Nanobody design against an XRE family transcriptional regulator

Target, an XRE family transcriptional regulator (possibly a single domain of it): MDIKRIWETAGLKQRNEMLTLIVMDGVSYPTAYSWRNGTRRPKPLYQENIRNYVKDVFGIDATVNELFPEKG

Starting nanobody, numbered sequentially along the chain: QVKLEESGGGLVQAGGSLRLSCAASERLFDTDFMAWFRQAPGAEREFVAVIAWGSDFTYYADSVKGRFTISRDNAKVTVYLQMNNLKREDTAVYFCAVVAVRNPGGEPGAKFYWGQGTQVTVSS

Modelled complex:
Amino acid sequence: MDIKRIWETAGLKQRNEMLTLIVMDGVSYPTAYSWRNGTRRPKPLYQENIRNYVKDVFGIDATVNELFPEKG
Amino acid sequence: QVKLEESGGGLVQAGGSLRLSCAASERLFDTDFMAWFRQAPGAEREFVAVIAWGSDFTYYADSVKGRFTISRDNAKVTVYLQMNNLKREDTAVYFCAVVAVRNPGGEPGAKFYWGQGTQVTVSS
Repeated sequence: MDIKRIWETAGLKQRNEMLTLIVMDGVSYPTAYSWRNGTRRPKPLYQENIRNYVKDVFGIDATVNELFPEKG
Repeated sequence: QVKLEESGGGLVQAGGSLRLSCAASERLFDTDFMAWFRQAPGAEREFVAVIAWGSDFTYYADSVKGRFTISRDNAKVTVYLQMNNLKREDTAVYFCAVVAVRNPGGEPGAKFYWGQGTQVTVSS
């Protein structure tokens, strides 16, 4: 399950928690939103952080490649 | 708009403990978060810990897990950071932050309010 789908199925509380963790890394809200929508891909360092946040907030242990698949 | 006042910083020997406090000037909403960041000399400000204002959600940077504990007192509008087993690497100015989370149009947005910082120095 990729990050966009995880976010789309999340409740508002989980979305707020996830957004807060991402912006704590110094990422702007527009940048965090672009990652959620698939408009931009995060740099590799942020990908691993987001993987950890997804595990801790959603209980989903997805790989980086599952969360951020390459374009077809 | 929200003013933050940190206290409890100081000089401590490695292995020691300190407790930081941060009081906010206004009530916070259940959707808000309070957080601690730190900045060592010559480094960028880095995340330390966060607590949700309206729930038991907490999160810690890997470098402090098991040693630091974030807590809150809603009546005093205050967040605390209990720092145990302090190391030289923990030397920094510690900043309190409020993360005000708003949901205009059903999508969350966040704004940060920062304190002025309190110095923590860990000596050998």

All structures and binding outcomes here were predicted from models of the two proteins together, and none was measured.

The first variant, F112G, removed an aromatic side chain from the binder's CDR3. The starting design had no reliable placement on the target, so Phe112 had no known partners. Predicted binding was weaker. The variant could not be placed either, though glycine may have cost hydrophobic surface or loosened the loop.

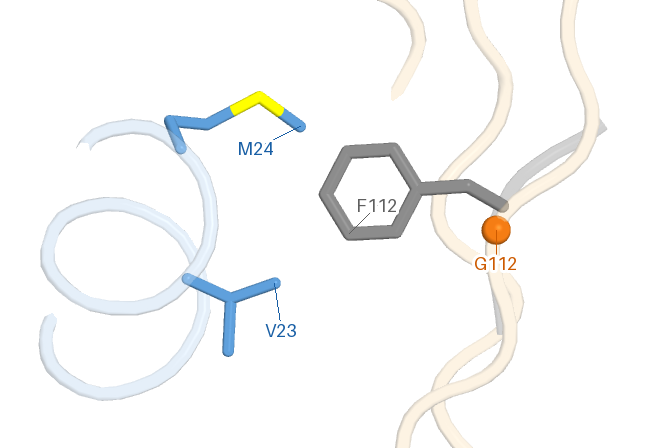
F112G near target Val23 and Met24, with the old side chain in gray, the new one in orange and target residues in blue. In every panel, a dashed line is a polar contact in that particular model; the description keeps to bonds found in a majority of the models.

The next variant combined S55F in CDR2 with E107T and P108R in CDR3, none of which had established contacts. The modelled interface deteriorated. The binder's position remained uncertain, and the loss could not be assigned to any one replacement.

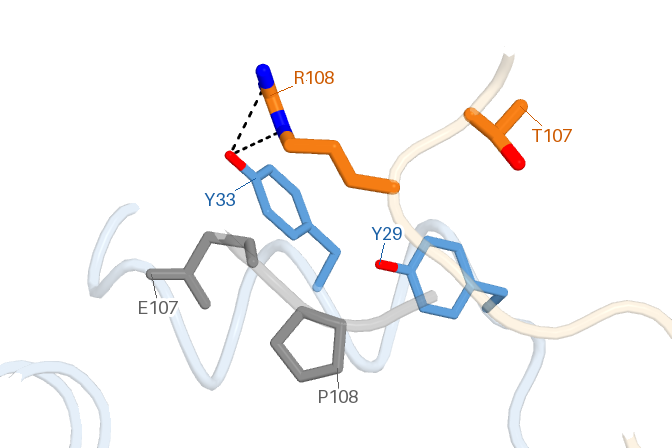
P108R and E107T near target Tyr29 and Tyr33, with the old binder laid onto the new pose.

F112W put a larger ring in place of Phe112, whose partners were still unknown. Predicted binding was about unchanged, and the starting design remained the running best. No dependable contacts appeared, but the contrast with glycine suggested that a bulky aromatic suited this position.

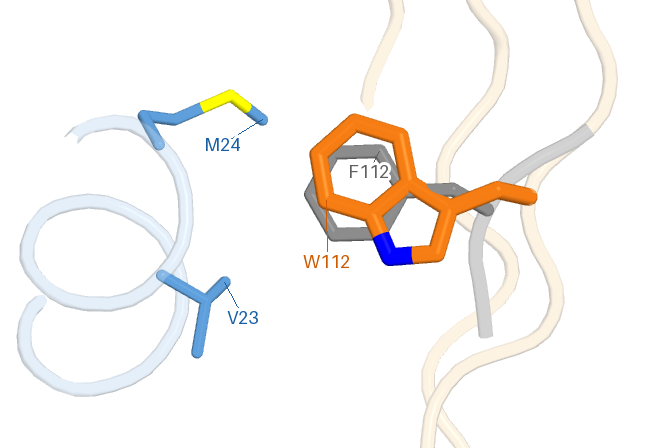
F112W near target Val23 and Met24.

A35H replaced a small CDR1 residue with no assignable contacts. By the model, this variant was less likely to bind. It had no trustworthy pose, so a poor fit of the larger, more polar histidine was only a guess.

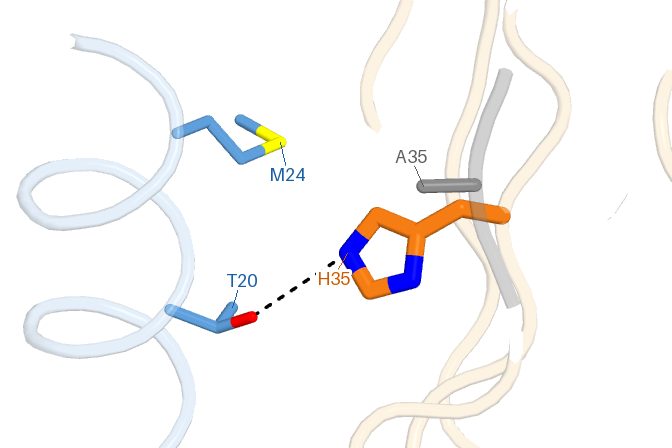
A35H near target Thr20 and Met24.

In CDR2, Y59L exchanged a tyrosine of unknown contacts for leucine. The modelled interface deteriorated. Leucine lacks both the ring and the hydroxyl, but with the binder still unplaced, it was unclear whether either mattered.

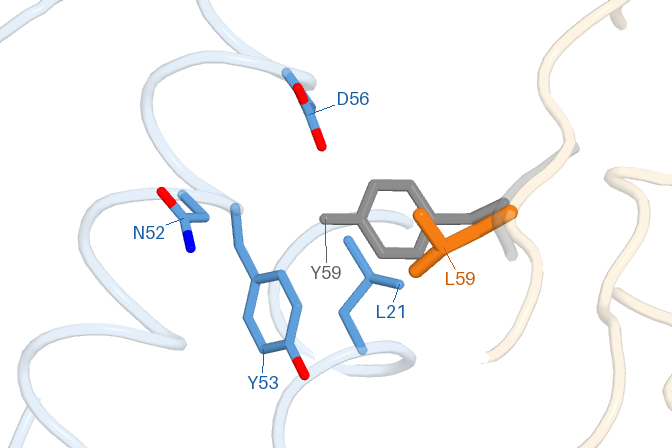
Y59L near target Leu21, Asn52, Tyr53 and Asp56.

F57H changed another CDR2 aromatic with no defined partners. Predicted binding was weaker, and again no credible pose emerged. The smaller, more polar ring may have offered too little hydrophobic surface.

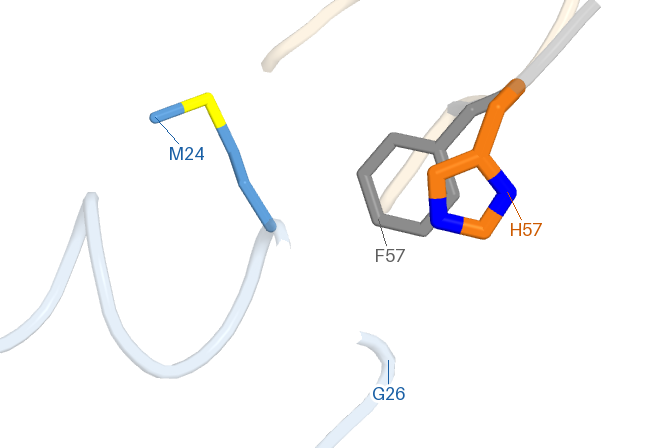
F57H near target Met24 and Gly26, with the old binder laid onto the new pose.

G109Q added a side chain at a CDR3 glycine whose surroundings on the target were unresolved. The modelled interface improved, and this variant became the running best. The binder now had a credible pose, in which Gln109 only grazed target Leu19 and Tyr29. So little contact hardly explained the gain; replacing a flexible glycine may have steadied the loop.

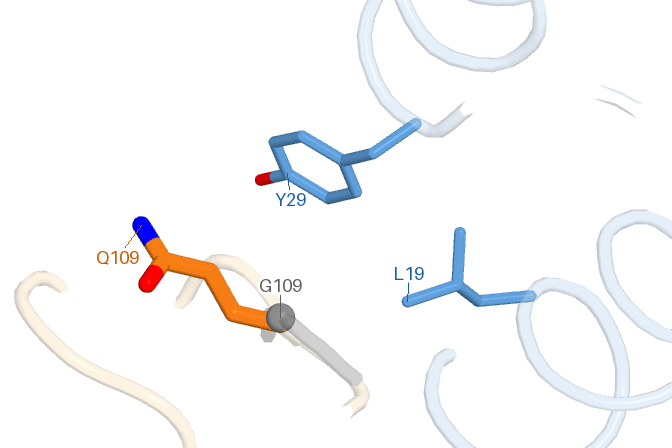
G109Q near target Leu19 and Tyr29.

V101N replaced a CDR3 valine that rested against target Asn16. Compared with the new running best, the variant was less likely to bind, by the model. The pose became uncertain again. Although its partner was polar, the valine may have provided a compact nonpolar fit that asparagine could not reproduce.

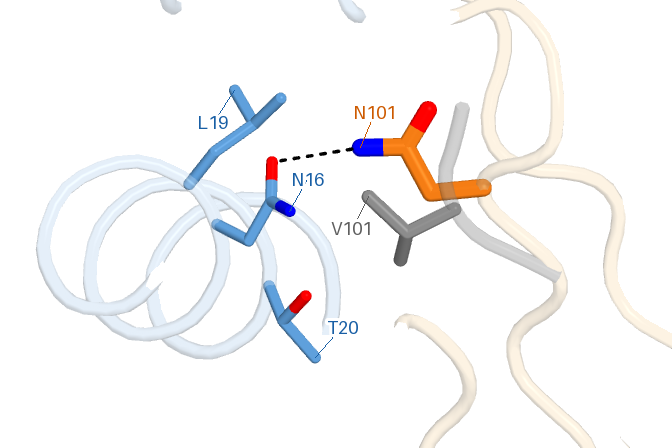
V101N near target Asn16, Leu19 and Thr20.

E107F replaced a CDR3 glutamate that formed a hydrogen bond with target Trp7 and a salt bridge with target Arg36. Predicted binding was weaker, and the binder lost its defined position. Phenylalanine could make neither interaction, which suggested that this site called for a carboxylate.

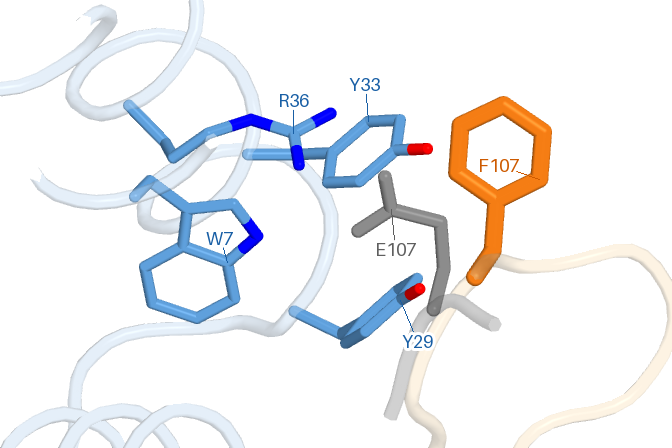
E107F near target Trp7, Tyr29, Tyr33 and Arg36, with the variant laid onto the earlier design's pose.

A110L enlarged a CDR3 alanine that just reached target Leu19. The modelled interface improved, and the replacement joined G109Q in the running best. Leu110 nestled against target Leu19, Thr20, Val23 and Tyr29, and its backbone formed a hydrogen bond with Tyr29. Covering this largely nonpolar patch probably outweighed the loss of a hydrogen bond between binder Tyr59 and target Asp56.

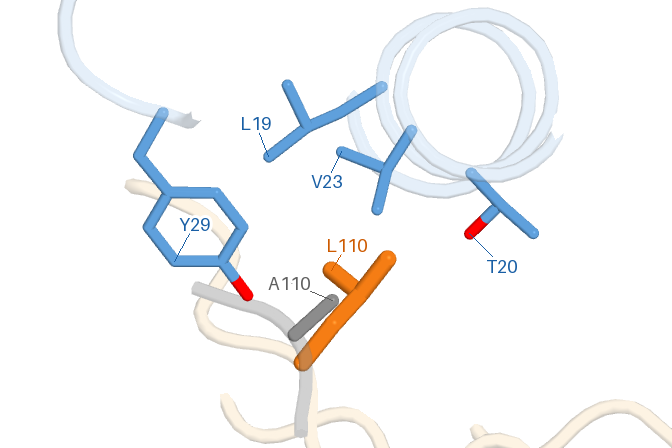
A110L near target Leu19, Thr20, Val23 and Tyr29.

L110V shortened the side chain that lay across those four target residues. Predicted binding was weaker. Valine kept the other contacts at this position but no longer reached Thr20. Elsewhere, binder Tyr59 regained its hydrogen bond to Asp56, while binder Ala35 lost its packing on target Met24 and binder Gly106 its backbone hydrogen bond to target Arg15. The patch seemed to need leucine's reach.

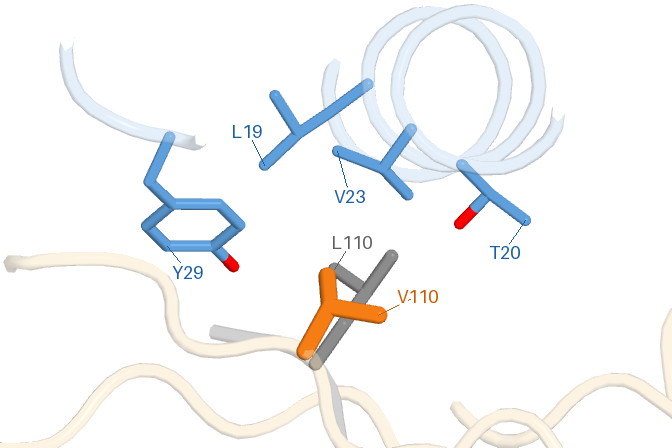
L110V near target Leu19, Thr20, Val23 and Tyr29.

K111L removed the charge from a CDR3 lysine with no persistent target contact. By the model, the variant was less likely to bind. The leucine found no lasting partner either, so the contacts did not account for the result.

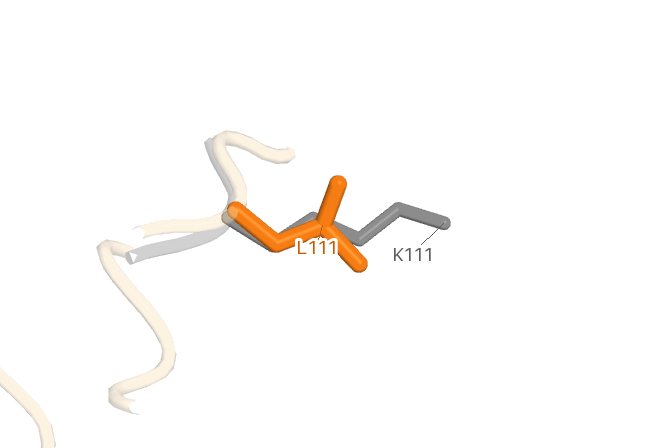
K111L, with no target residue close enough to be drawn.

G106E introduced a charged side chain at the CDR3 glycine whose backbone bonded to target Arg15. The modelled interface deteriorated sharply. The backbone hydrogen bond shifted to target Arg36, and binder Pro108 came away from target Trp7, Arg15 and Asn16. Glycine probably allowed a loop shape that seated the proline, and nearby arginines were not enough to make glutamate useful here.

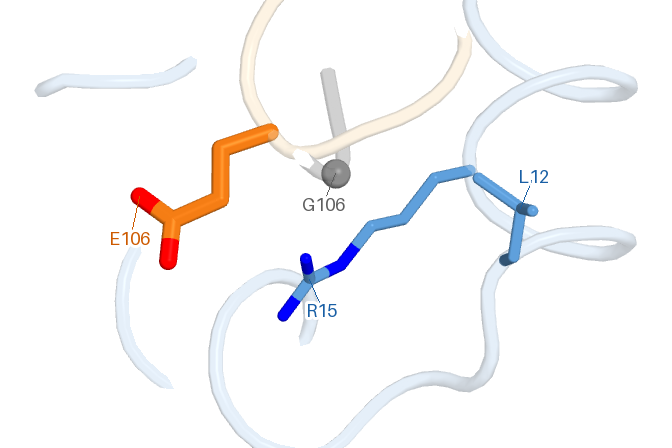
G106E near target Leu12 and Arg15.

A100V enlarged a CDR3 alanine that had no regular contact with the target. Predicted binding stayed about the same, and the replacement was not kept. Valine also stayed clear of the target, consistent with the neutral result.

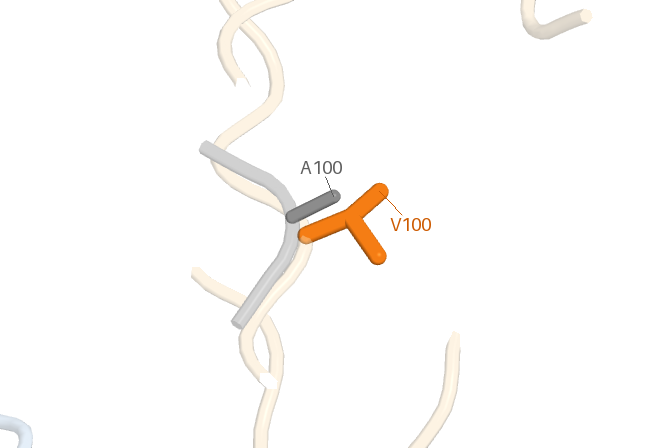
A100V, with no target residue close enough to be drawn.

P108M replaced the CDR3 proline that sat against target Trp7, Arg15, Asn16 and Leu19 and made a backbone hydrogen bond to target Tyr33. Predicted binding was much weaker, and no reliable pose remained. The compact ring probably both filled this site and fixed the backbone, which a long, flexible methionine could not do.

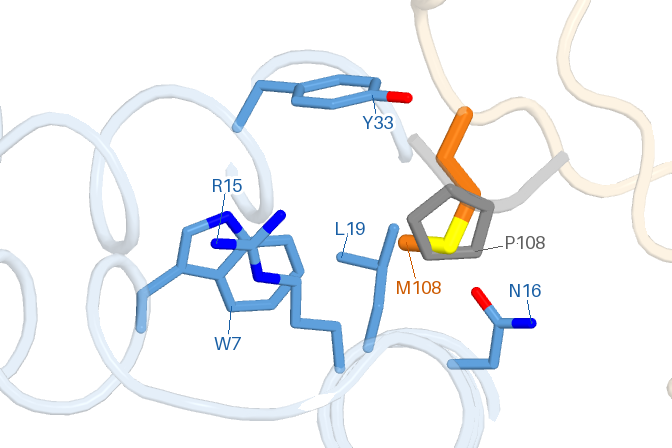
P108M near target Trp7, Arg15, Asn16, Leu19 and Tyr33.

V50W placed a large ring at a CDR2 valine that lay against target Met24. By the model, this variant was far less likely to bind. The binder could no longer be placed with confidence, perhaps because tryptophan crowded the space that Met24 occupied.

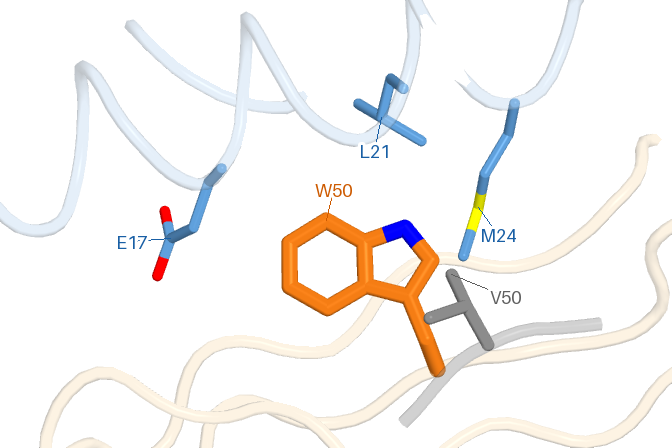
V50W near target Glu17, Leu21 and Met24.

The following variant combined F57W, A100V and K111L. Binder Phe57 had touched target Glu17, Leu21 and Val57, while Ala100 and Lys111 had no consistent partners. The modelled interface improved, and all three replacements entered the running best. Trp57 kept the packing on Glu17 and Leu21, lost that on Val57, and added a hydrogen bond to target Asp56, presumably through its indole NH. Val100 and Leu111 still made no lasting contact. Separately, A100V had been neutral and K111L unfavorable, making F57W a plausible source of the gain, but it was never tested alone.

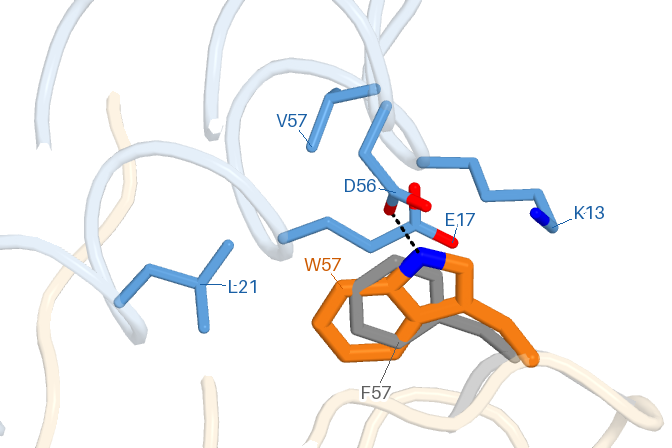
F57W near target Lys13, Glu17, Leu21, Asp56 and Val57.

V50I added one carbon to the binder valine beside target Met24. The modelled interface was about as good as before, and the running best kept valine. Ile50 still met Met24, while binder Val99 gained contact with target Thr20 and binder Ala35 lost contact with Met24. The site appeared to accommodate a modest increase in size without benefiting from it.

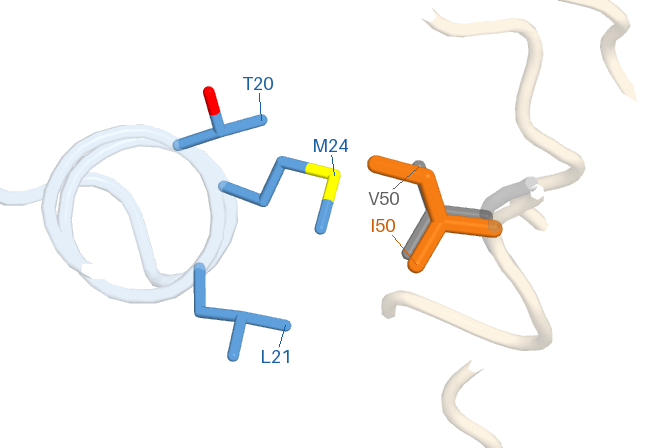
V50I near target Thr20, Leu21 and Met24.

Another variant brought together T31W in CDR1, Y59I in CDR2 and E107N in CDR3. Thr31 had brushed target Asn16, and Tyr59 had lain against target Leu21, Tyr53 and Asp56. Glu107 had bonded to target Trp7 and formed salt bridges with target Arg15 and Arg36. Predicted binding was far weaker, with no dependable pose. The effects could not be separated, although losing the ring at 59 and the charge at 107 both echoed earlier setbacks.

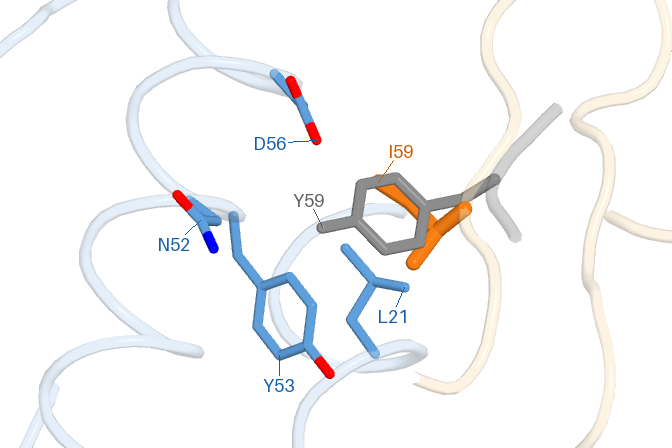
Y59I near target Leu21, Asn52, Tyr53 and Asp56.

The best design overall carried F57W, A100V, G109Q, A110L and K111L. Its predicted binding was much stronger than that of the start, though confidence in the modelled interface was only moderate.

Final sequence: QVKLEESGGGLVQAGGSLRLSCAASERLFDTDFMAWFRQAPGAEREFVAVIAWGSDWTYYADSVKGRFTISRDNAKVTVYLQMNNLKREDTAVYFCAVVVVRNPGGEPQLLFYWGQGTQVTVSS

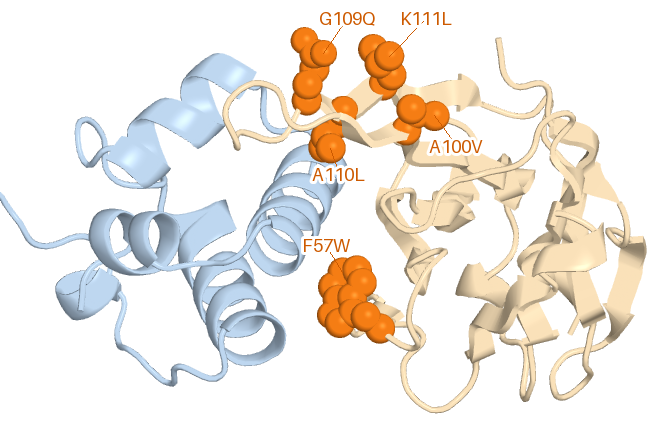
The final complex, with the target in pale blue, the binder in pale orange and side chains that differ from the start as orange spheres.

The predictions favored a binder whose CDR3 fitted closely against the target's helices. Gly106 and Pro108 appeared to shape the loop at target Trp7, Arg15, Asn16 and Leu19, while acidic Glu107 paired with target Arg15 and Arg36. Position 110 did best with leucine, long enough to span target Leu19, Thr20, Val23 and Tyr29. Valine was preferred to asparagine at 101, and glutamine to glycine at 109, despite making little contact.

The models also favored a nonpolar cradle for target Met24, formed by binder Ala35, Val50 and Phe112 with framework Phe37 and Phe47. Position 50 suited valine or isoleucine, and 112 an aromatic. In CDR2, the rings of Trp57 and Tyr59 covered target Leu21, with Trp57 bonding to target Asp56. The predictions argued against bulk at 35 or a large ring at 50, smaller side chains at 57, 59, 110 or 112, loss of the charge at 107, and replacement of Gly106 or Pro108.